# Reshaping a minibinder against glucokinase

The target is bacterial glucokinase: MLLAGDIGGTKTLLGLFSAAPERPTPVEIGEFITLDYDGLEPMIREFLRARLVEPRRIEAACFGVAGAVTEQVARLTNVPWRVEGAALAEAFAFRRTRVLNDLEALAYGVTVLQPGEIAVLQRGVPVPGGNAAVIAAGTGLGEALLHNVEGRFVPGASEGGHADFSARTPRELEMVRELTRIFGRVSVEHVISGPGLVNVYQFTHQSFGTGPALTPSSVAPARLCEAVGPVEDPQDLPARISLAAMEQRCPHCVEALDLFVSAYGAEAGNIALRTVATAGVYVGGGIAPKILPALQEGAFLEAFRAKEPMADLVATIPVTVILNSDTGLLGAAVHAQDISTSD

The starting minibinder is: SEVEELAKEIMKIARRLAAKIMQLAEFYAIQLLFEVNHEYGKKAEEEGEEEEFLEFMKELREALERILEEIREKLPELLKKLKKILKEIVEAS

Here is the predicted structure of the unmutated complex.
Amino acid sequence: MLLAGDIGGTKTLLGLFSAAPERPTPVEIGEFITLDYDGLEPMIREFLRARLVEPRRIEAACFGVAGAVTEQVARLTNVPWRVEGAALAEAFAFRRTRVLNDLEALAYGVTVLQPGEIAVLQRGVPVPGGNAAVIAAGTGLGEALLHNVEGRFVPGASEGGHADFSARTPRELEMVRELTRIFGRVSVEHVISGPGLVNVYQFTHQSFGTGPALTPSSVAPARLCEAVGPVEDPQDLPARISLAAMEQRCPHCVEALDLFVSAYGAEAGNIALRTVATAGVYVGGGIAPKILPALQEGAFLEAFRAKEPMADLVATIPVTVILNSDTGLLGAAVHAQDISTSD
Amino acid sequence: SEVEELAKEIMKIARRLAAKIMQLAEFYAIQLLFEVNHEYGKKAEEEGEEEEFLEFMKELREALERILEEIREKLPELLKKLKKILKEIVEAS
């Protein structure tokens, strides 16, 4: 039996998997509030005890962590404890234990996704042995190089979501001017994220507000248009905006989503160039599945490919949306299976 | 023991409160930036004072980030102190 984890600052998933030829099969998955625990060890004890699984039955354990990993120790922002591979191995007598960065775990997962778990935006012509890249918009923006080492993707560290946002059009120049007064330096994440969509919404509705903060990078709009509001939980605003746009209930919401999708595509193309991601770009994160129709309408791919003089190169790069929200957990399970059989 | 169980519950509550304090601090910081921009940003542009306004906003953002970092450093320290106190109470029971 394999143990896999997907450890975030707010939510942690633990899963028991059985080994299988194509990919590990989930047996049990548990969800935990990360800050309710003093560490991963008590969380694992609770998970296994509730399912009557003795730690000795775990052949390998692998944990993907949203944070930097050094010498099998991972640290997360705003979590007062660390994930320590050696300590977990000792506490549970795990025969094989690995701590991965969350993007590394994702890398193992993308290679085993089934056709129903992806949507292809551009088929391209993947280059064998080429690098890949990930761009993942959610509560923030994740970016990674997936360096190809002998047929296996090894992620490179990246804080690319905090890079400068580059305006491409007069409308984007106008938007950046407005956001600069607030943020000073407009990062990619200030636009391409859930909170970023709220910022774009306020721009297109001319409703930059003084409402309560929603996230560390956004506030409630001064007014919500009828298509979006009222909203009981402010965390639902990005979903409500995108739904209103896709249903064409408000032209300003339509413009907000169009700007968002175009910016997302442009940044995906930027990463493709920086990494020469000839094996493909994967679009992850929680937003993409919710706006899949908008991603498929062409603005994403048009912006992705608008990279003269390198447009011919980027036109050959596969672009794939990840629809499976558990891909990181699955990737940890894939790696756990790999290390359990490498004896 | 009941004392051990209570200590665990207190730490759970304390961790949640610390996270909420940090969240509120971050929320007030961003809220202040939006409010200052709402009140003065357009006017500064219209009156030819945008460079001065942007420099003021830069100084304000830097001051707020220093305050937030102090809070980020202090909260884990306080949680460690509480955990140590609770451990001593459990051992004395």

All structures and binding effects here are predicted from computer models, not measured.

Step 1. If we change the binder's phenylalanine 27 to tyrosine and glutamate 50 to aspartate, does binding suffer? Result: No, predicted binding holds about steady. Tyr27 keeps the ring's contacts with target Ala213, Leu214 and Thr215 and adds a hydrogen bond to the Leu214 backbone, while Asp50 forms a salt bridge with target Arg181. Binder Arg15 loses target Tyr37, perhaps offsetting these gains. The parent sequence, meaning the best design so far, stays unchanged.

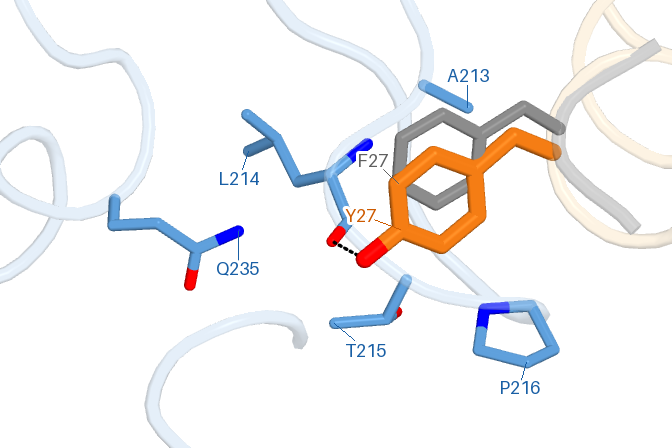
Phenylalanine 27 to tyrosine near target Ala213, Leu214 and Thr215, with the old side chain gray, the new one orange and target residues blue. Each close-up shows one of several predicted models, with close polar atoms joined by dashes; the text follows the consensus of the predictions, so the two can differ.

Step 2. Should we prioritize arginine 15 to histidine with glutamate 35 to tyrosine? Result: Yes, predicted binding rises, and both replacements enter the parent sequence. His15 rests against target Pro80, giving up arginine's backbone hydrogen bonds and its salt bridge to target Asp38. Tyr35 touches target Thr210, as glutamate did. The gain may arise elsewhere, since binder Gln31 now bonds to the backbone of target Ala213 and binder Glu50 pairs with target Arg181.

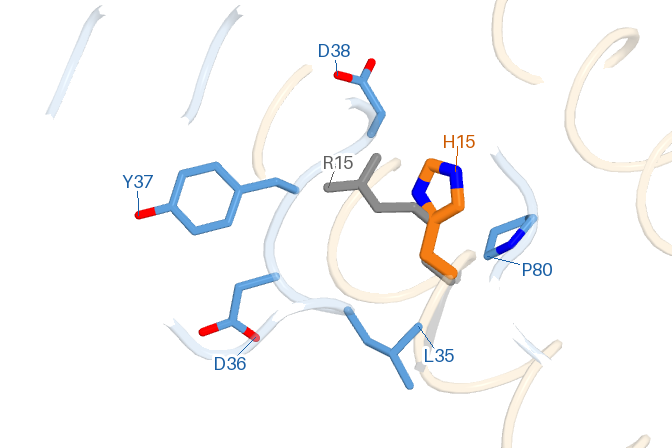
Arginine 15 to histidine near target Asp36, Asp38 and Pro80.

Step 3. Is glutamate 26 to isoleucine with tyrosine 35 to phenylalanine an improvement? Result: No, it is a predicted regression, so the parent sequence stands. The less polar side chains keep their respective target partners, Pro216 and Thr210. However, binder Gln31 loses its hydrogen bond to target Ala213, which may explain the decline.

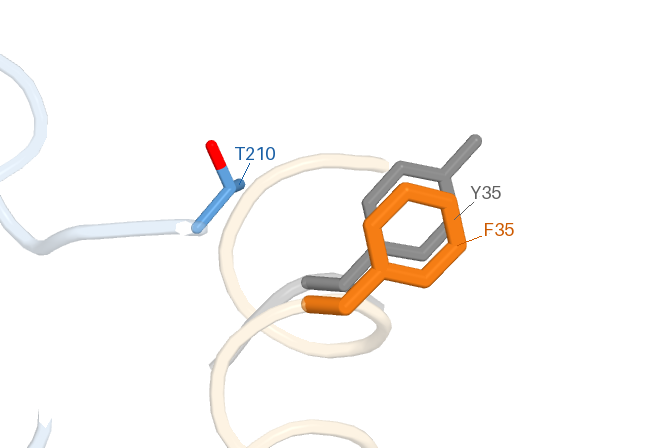
Tyrosine 35 to phenylalanine beside target Thr210.

Step 4. Does phenylalanine 27 to tryptophan with glutamine 31 to valine weaken or strengthen the association? Result: It greatly weakens the modelled association, and neither replacement stays. In the parent, Phe27 lies along target Ala213 through Pro216, and Gln31 bonds to that loop's backbone. The variant cannot be placed reliably, possibly because tryptophan is too bulky or because valine's side chain cannot make that bond.

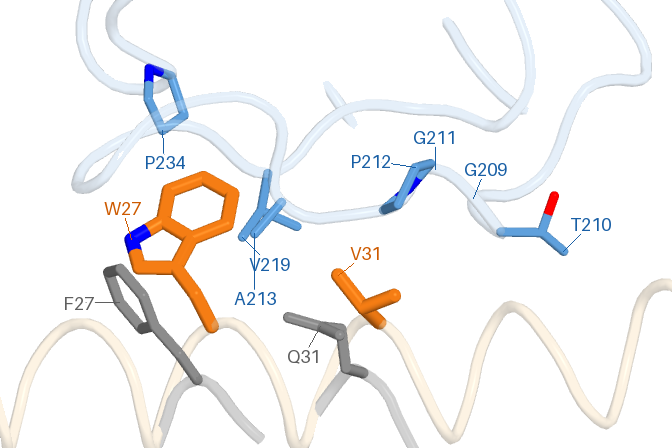
Phenylalanine 27 to tryptophan and glutamine 31 to valine near target Pro212, Ala213 and Pro234.

Step 5. Should isoleucine 30 to proline, asparagine 37 to aspartate and isoleucine 85 to glutamate go into affinity maturation? Result: Not as a set; predicted binding drops sharply, with no dependable bound structure. In the parent, Ile30 sits against target Phe183, Pro216 and Ser217, Asn37 bonds to target Arg181, and Ile85 makes no consistent contact. Proline tends to break helices, making it the likeliest suspect.

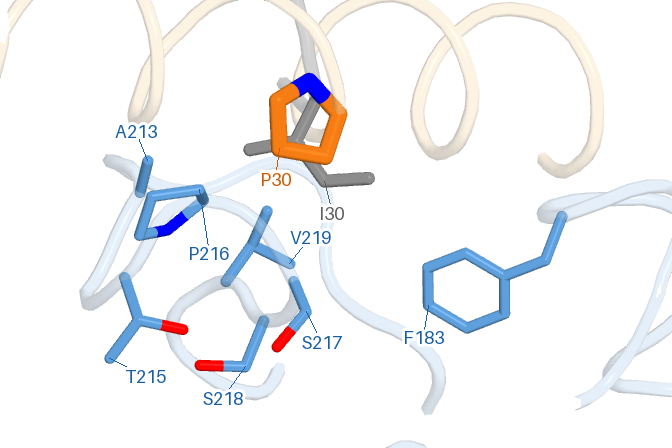
Isoleucine 30 to proline, overlaid on the parent's pose near target Phe183, Pro216 and Ser217.

Step 6. If we change histidine 15 to arginine, asparagine 37 to aspartate and phenylalanine 53 to histidine, does binding suffer? Result: No, predicted binding improves greatly, and all three join the parent sequence. Arg15 regains backbone hydrogen bonds to target Leu35 and Asp36 and the salt bridge to Asp38. Asp37 turns a hydrogen bond with target Arg181 into a salt bridge, despite the like charge of target Glu178 nearby, while His53 mostly gives up phenylalanine's contact with that arginine. The binder also shifts: its Lys20 pairs with target Asp233, and its Leu24 and Phe27 meet target Pro234 as some older loop contacts disappear. Better charge pairing and the new seating may both contribute.

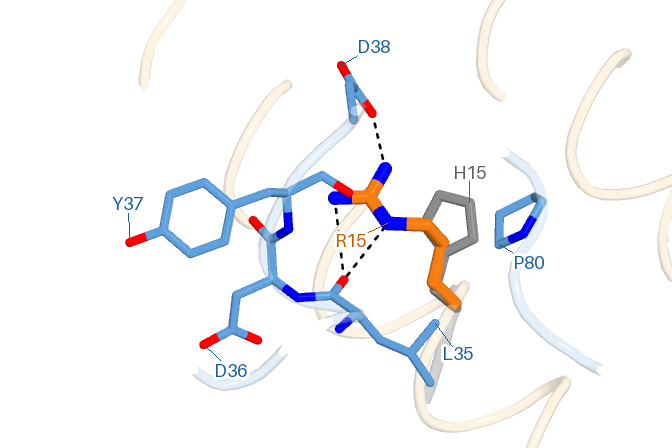
Histidine 15 to arginine near target Leu35, Asp36 and Asp38, with the old binder overlaid on the new pose.

Step 7. Should we prioritize glutamine 23 to valine with methionine 57 to isoleucine? Result: No, predicted binding falls steeply, and both are dropped. Val23 still touches target Gln235, and position 57 still only grazes target Arg181. Gains and losses elsewhere offer no clear explanation. Both new residues branch close to the backbone, which may suit these helices less well.

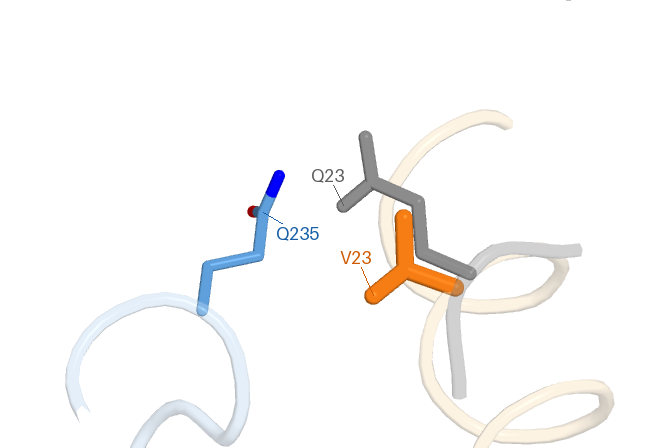
Glutamine 23 to valine beside target Gln235.

Step 8. Does combining arginine 16 to isoleucine, isoleucine 30 to tryptophan and arginine 61 to methionine improve binding? Result: No, it is a large predicted regression, and the parent sequence stands. The replacements remove Arg16's charge pairing with target Asp36 and Arg61's means of bonding to the backbone of target Arg181. Tryptophan may also crowd target Phe183, where isoleucine fits, though the variant's placement is uncertain.

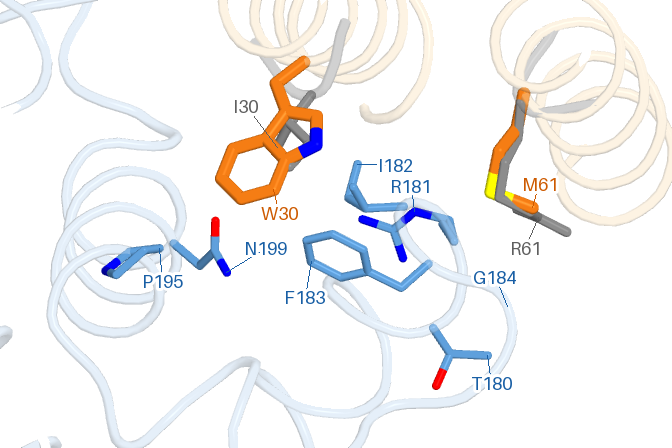
Isoleucine 30 to tryptophan and arginine 61 to methionine, overlaid on the parent's pose near target Arg181 and Phe183.

Step 9. Does arginine 16 to leucine with aspartate 37 to arginine weaken or strengthen the association? Result: It is predicted to weaken it severely, so neither stays. No trustworthy complex emerges, but the parent's salt bridges suggest why. Leucine cannot pair with target Asp36, and Arg37 would face target Arg181 with a repelling charge.

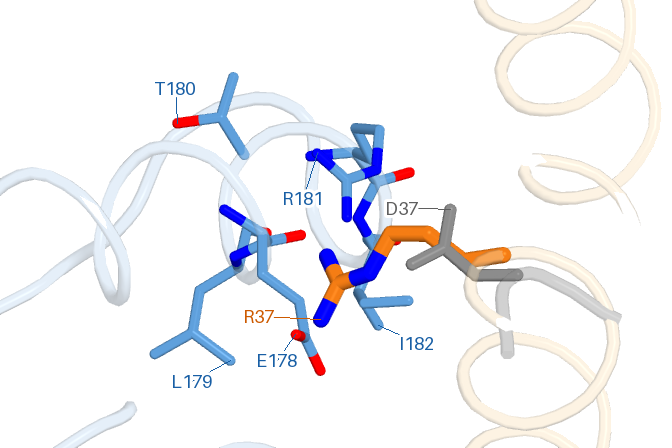
Aspartate 37 to arginine, overlaid on the parent's pose near target Glu178 and Arg181.

Step 10. Should isoleucine 30 to threonine, arginine 61 to glutamine and lysine 83 to aspartate go into affinity maturation? Result: No, together they badly undermine predicted binding and leave the binder's position unresolved. Ile30 and Arg61 both lean on target Phe183, which smaller polar residues may cover poorly. Lys83 only brushes target Asp38, but an aspartate there could repel it.

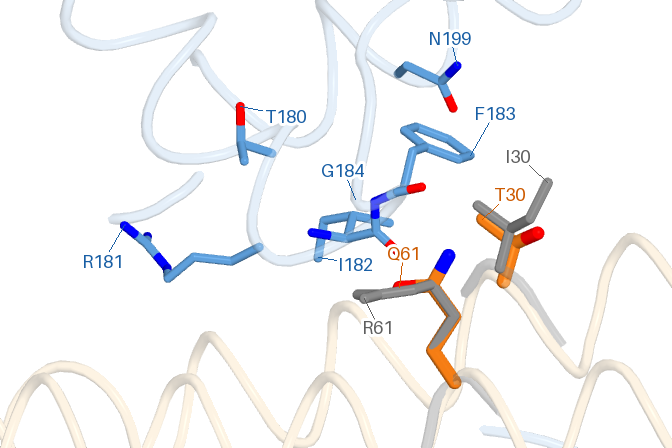
Arginine 61 to glutamine and isoleucine 30 to threonine, overlaid on the parent's pose near target Arg181 and Phe183.

Step 11. If we change leucine 32 to phenylalanine, glycine 41 to tyrosine and isoleucine 85 to glutamate, does binding suffer? Result: No, predicted binding improves, and all three enter the parent sequence. Where glycine had no lasting contact, Tyr41 hydrogen-bonds to target Arg177 and lies against Arg181. Positions 32 and 85 remain off the interface, so tyrosine is the plausible contributor, though it is not tested alone. Binder Tyr28 also gains a bond to the backbone of target Val219.

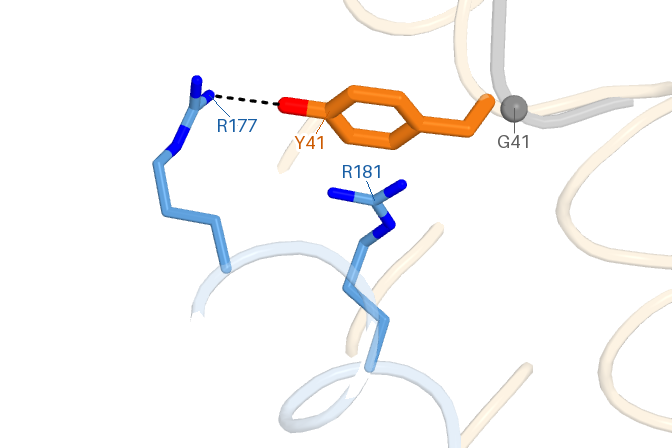
Glycine 41 to tyrosine beside target Arg177 and Arg181.

Step 12. Should we prioritize arginine 15 to leucine, arginine 16 to aspartate and leucine 54 to tryptophan? Result: No, predicted binding plunges, and the set is discarded. With no credible bound arrangement, we can only reason from the parent. Leu15 cannot reproduce arginine's bond to the backbone of target Leu35, Asp16 could repel its former partner, target Asp36, and Trp54 may crowd target Arg181.

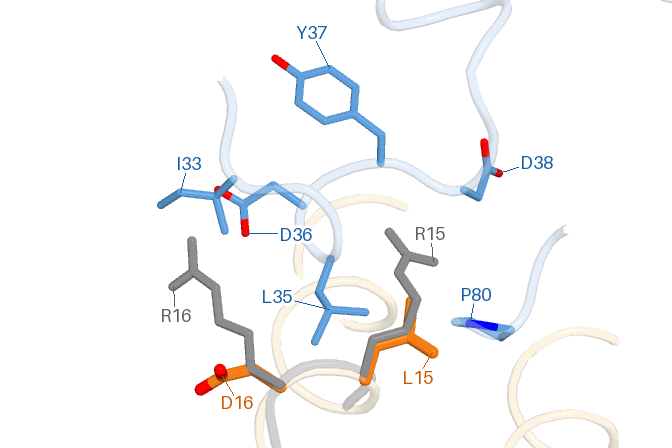
Arginine 15 to leucine and arginine 16 to aspartate, overlaid on the parent's pose near target Leu35 and Asp36.

Step 13. Is arginine 15 to alanine with phenylalanine 27 to glutamine and glutamate 50 to aspartate an improvement? Result: No, it is a major predicted regression, and the parent sequence stays. The variant has no reliable fit. Losing Arg15's hydrogen bond or Phe27's nonpolar contact with target Pro234 and Leu237 probably matters more than shortening Glu50, which scarcely reaches target Arg177.

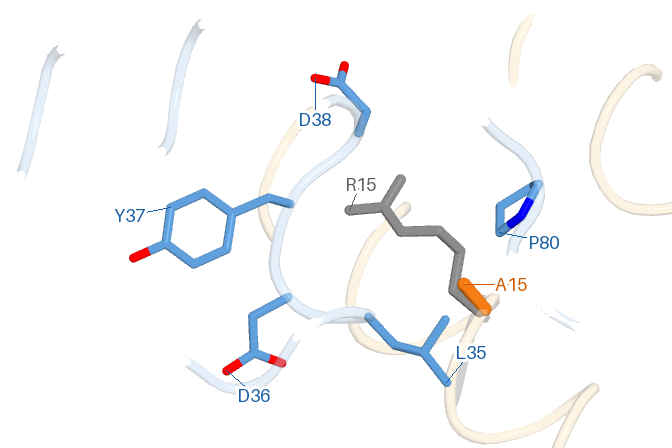
Arginine 15 to alanine, overlaid on the parent's pose near target Leu35, Asp36 and Asp38.

Step 14. Does lysine 12 to arginine with tyrosine 35 to asparagine weaken or strengthen the association? Result: The computed association is far weaker, and neither replacement is kept. In the parent, Lys12 touches target Asp36 and Tyr35 bonds to the backbone of target Pro212. Asparagine may be too short to reach, but the model is too uncertain to rule out an effect of arginine.

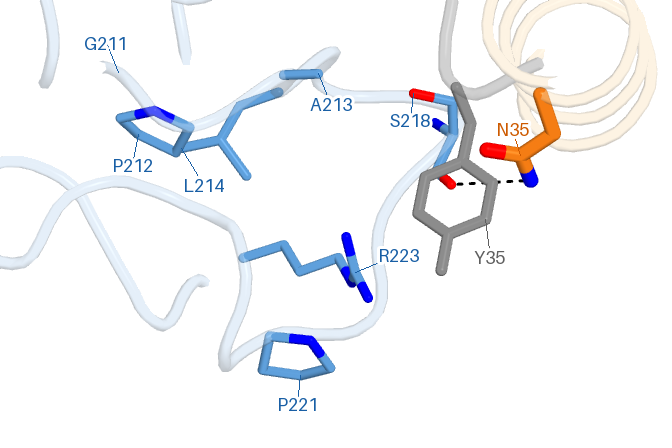
Tyrosine 35 to asparagine near target Gly211, Pro212 and Ala213.

The best design comes from step 11 and is predicted to bind far better than the start, with a confidently modelled interface: SEVEELAKEIMKIARRLAAKIMQLAEFYAIQFLFYVDHEYYKKAEEEGEEEEHLEFMKELREALERILEEIREKLPELLKKLKKELKEIVEAS

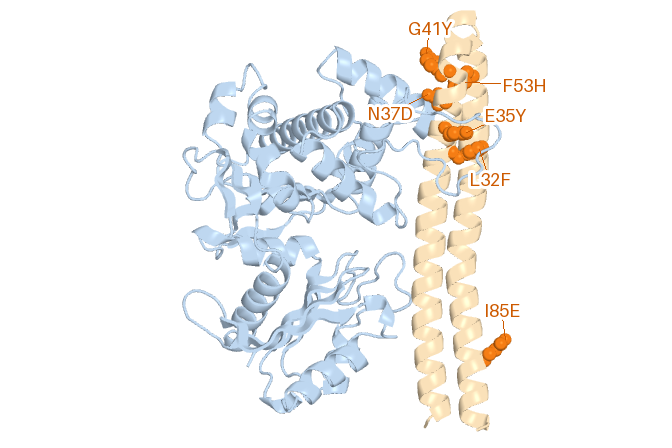
The final complex, with the target pale blue, the binder pale orange and side chains that differ from the start as orange spheres.

What does this target want? The predictions favor a long first helix with charges matched to separate target patches. Basic binder residues Lys12, Arg15 and Arg16 face the region around target Asp36, while binder Lys20 and Lys83 pair with target Asp233 and Asp38. Farther along, the binder's acidic Asp37 and Glu45 and aromatic Tyr41 engage target Arg177 and Arg181.

Between these patches, the models favor nonpolar side chains: binder Leu24 and Phe27 on target Pro234, Ile30 on target Phe183, and Phe34 on target Leu179 and Ile182. Long hydrogen-bond donors, the binder's Tyr28, Tyr35 and Arg61, reach the target's backbone.

The predictions argue against proline in mid-helix, removing or reversing paired charges, and large changes in size or polarity at binder positions 27 and 30. Because every step combines replacements, these preferences for individual positions remain inferences.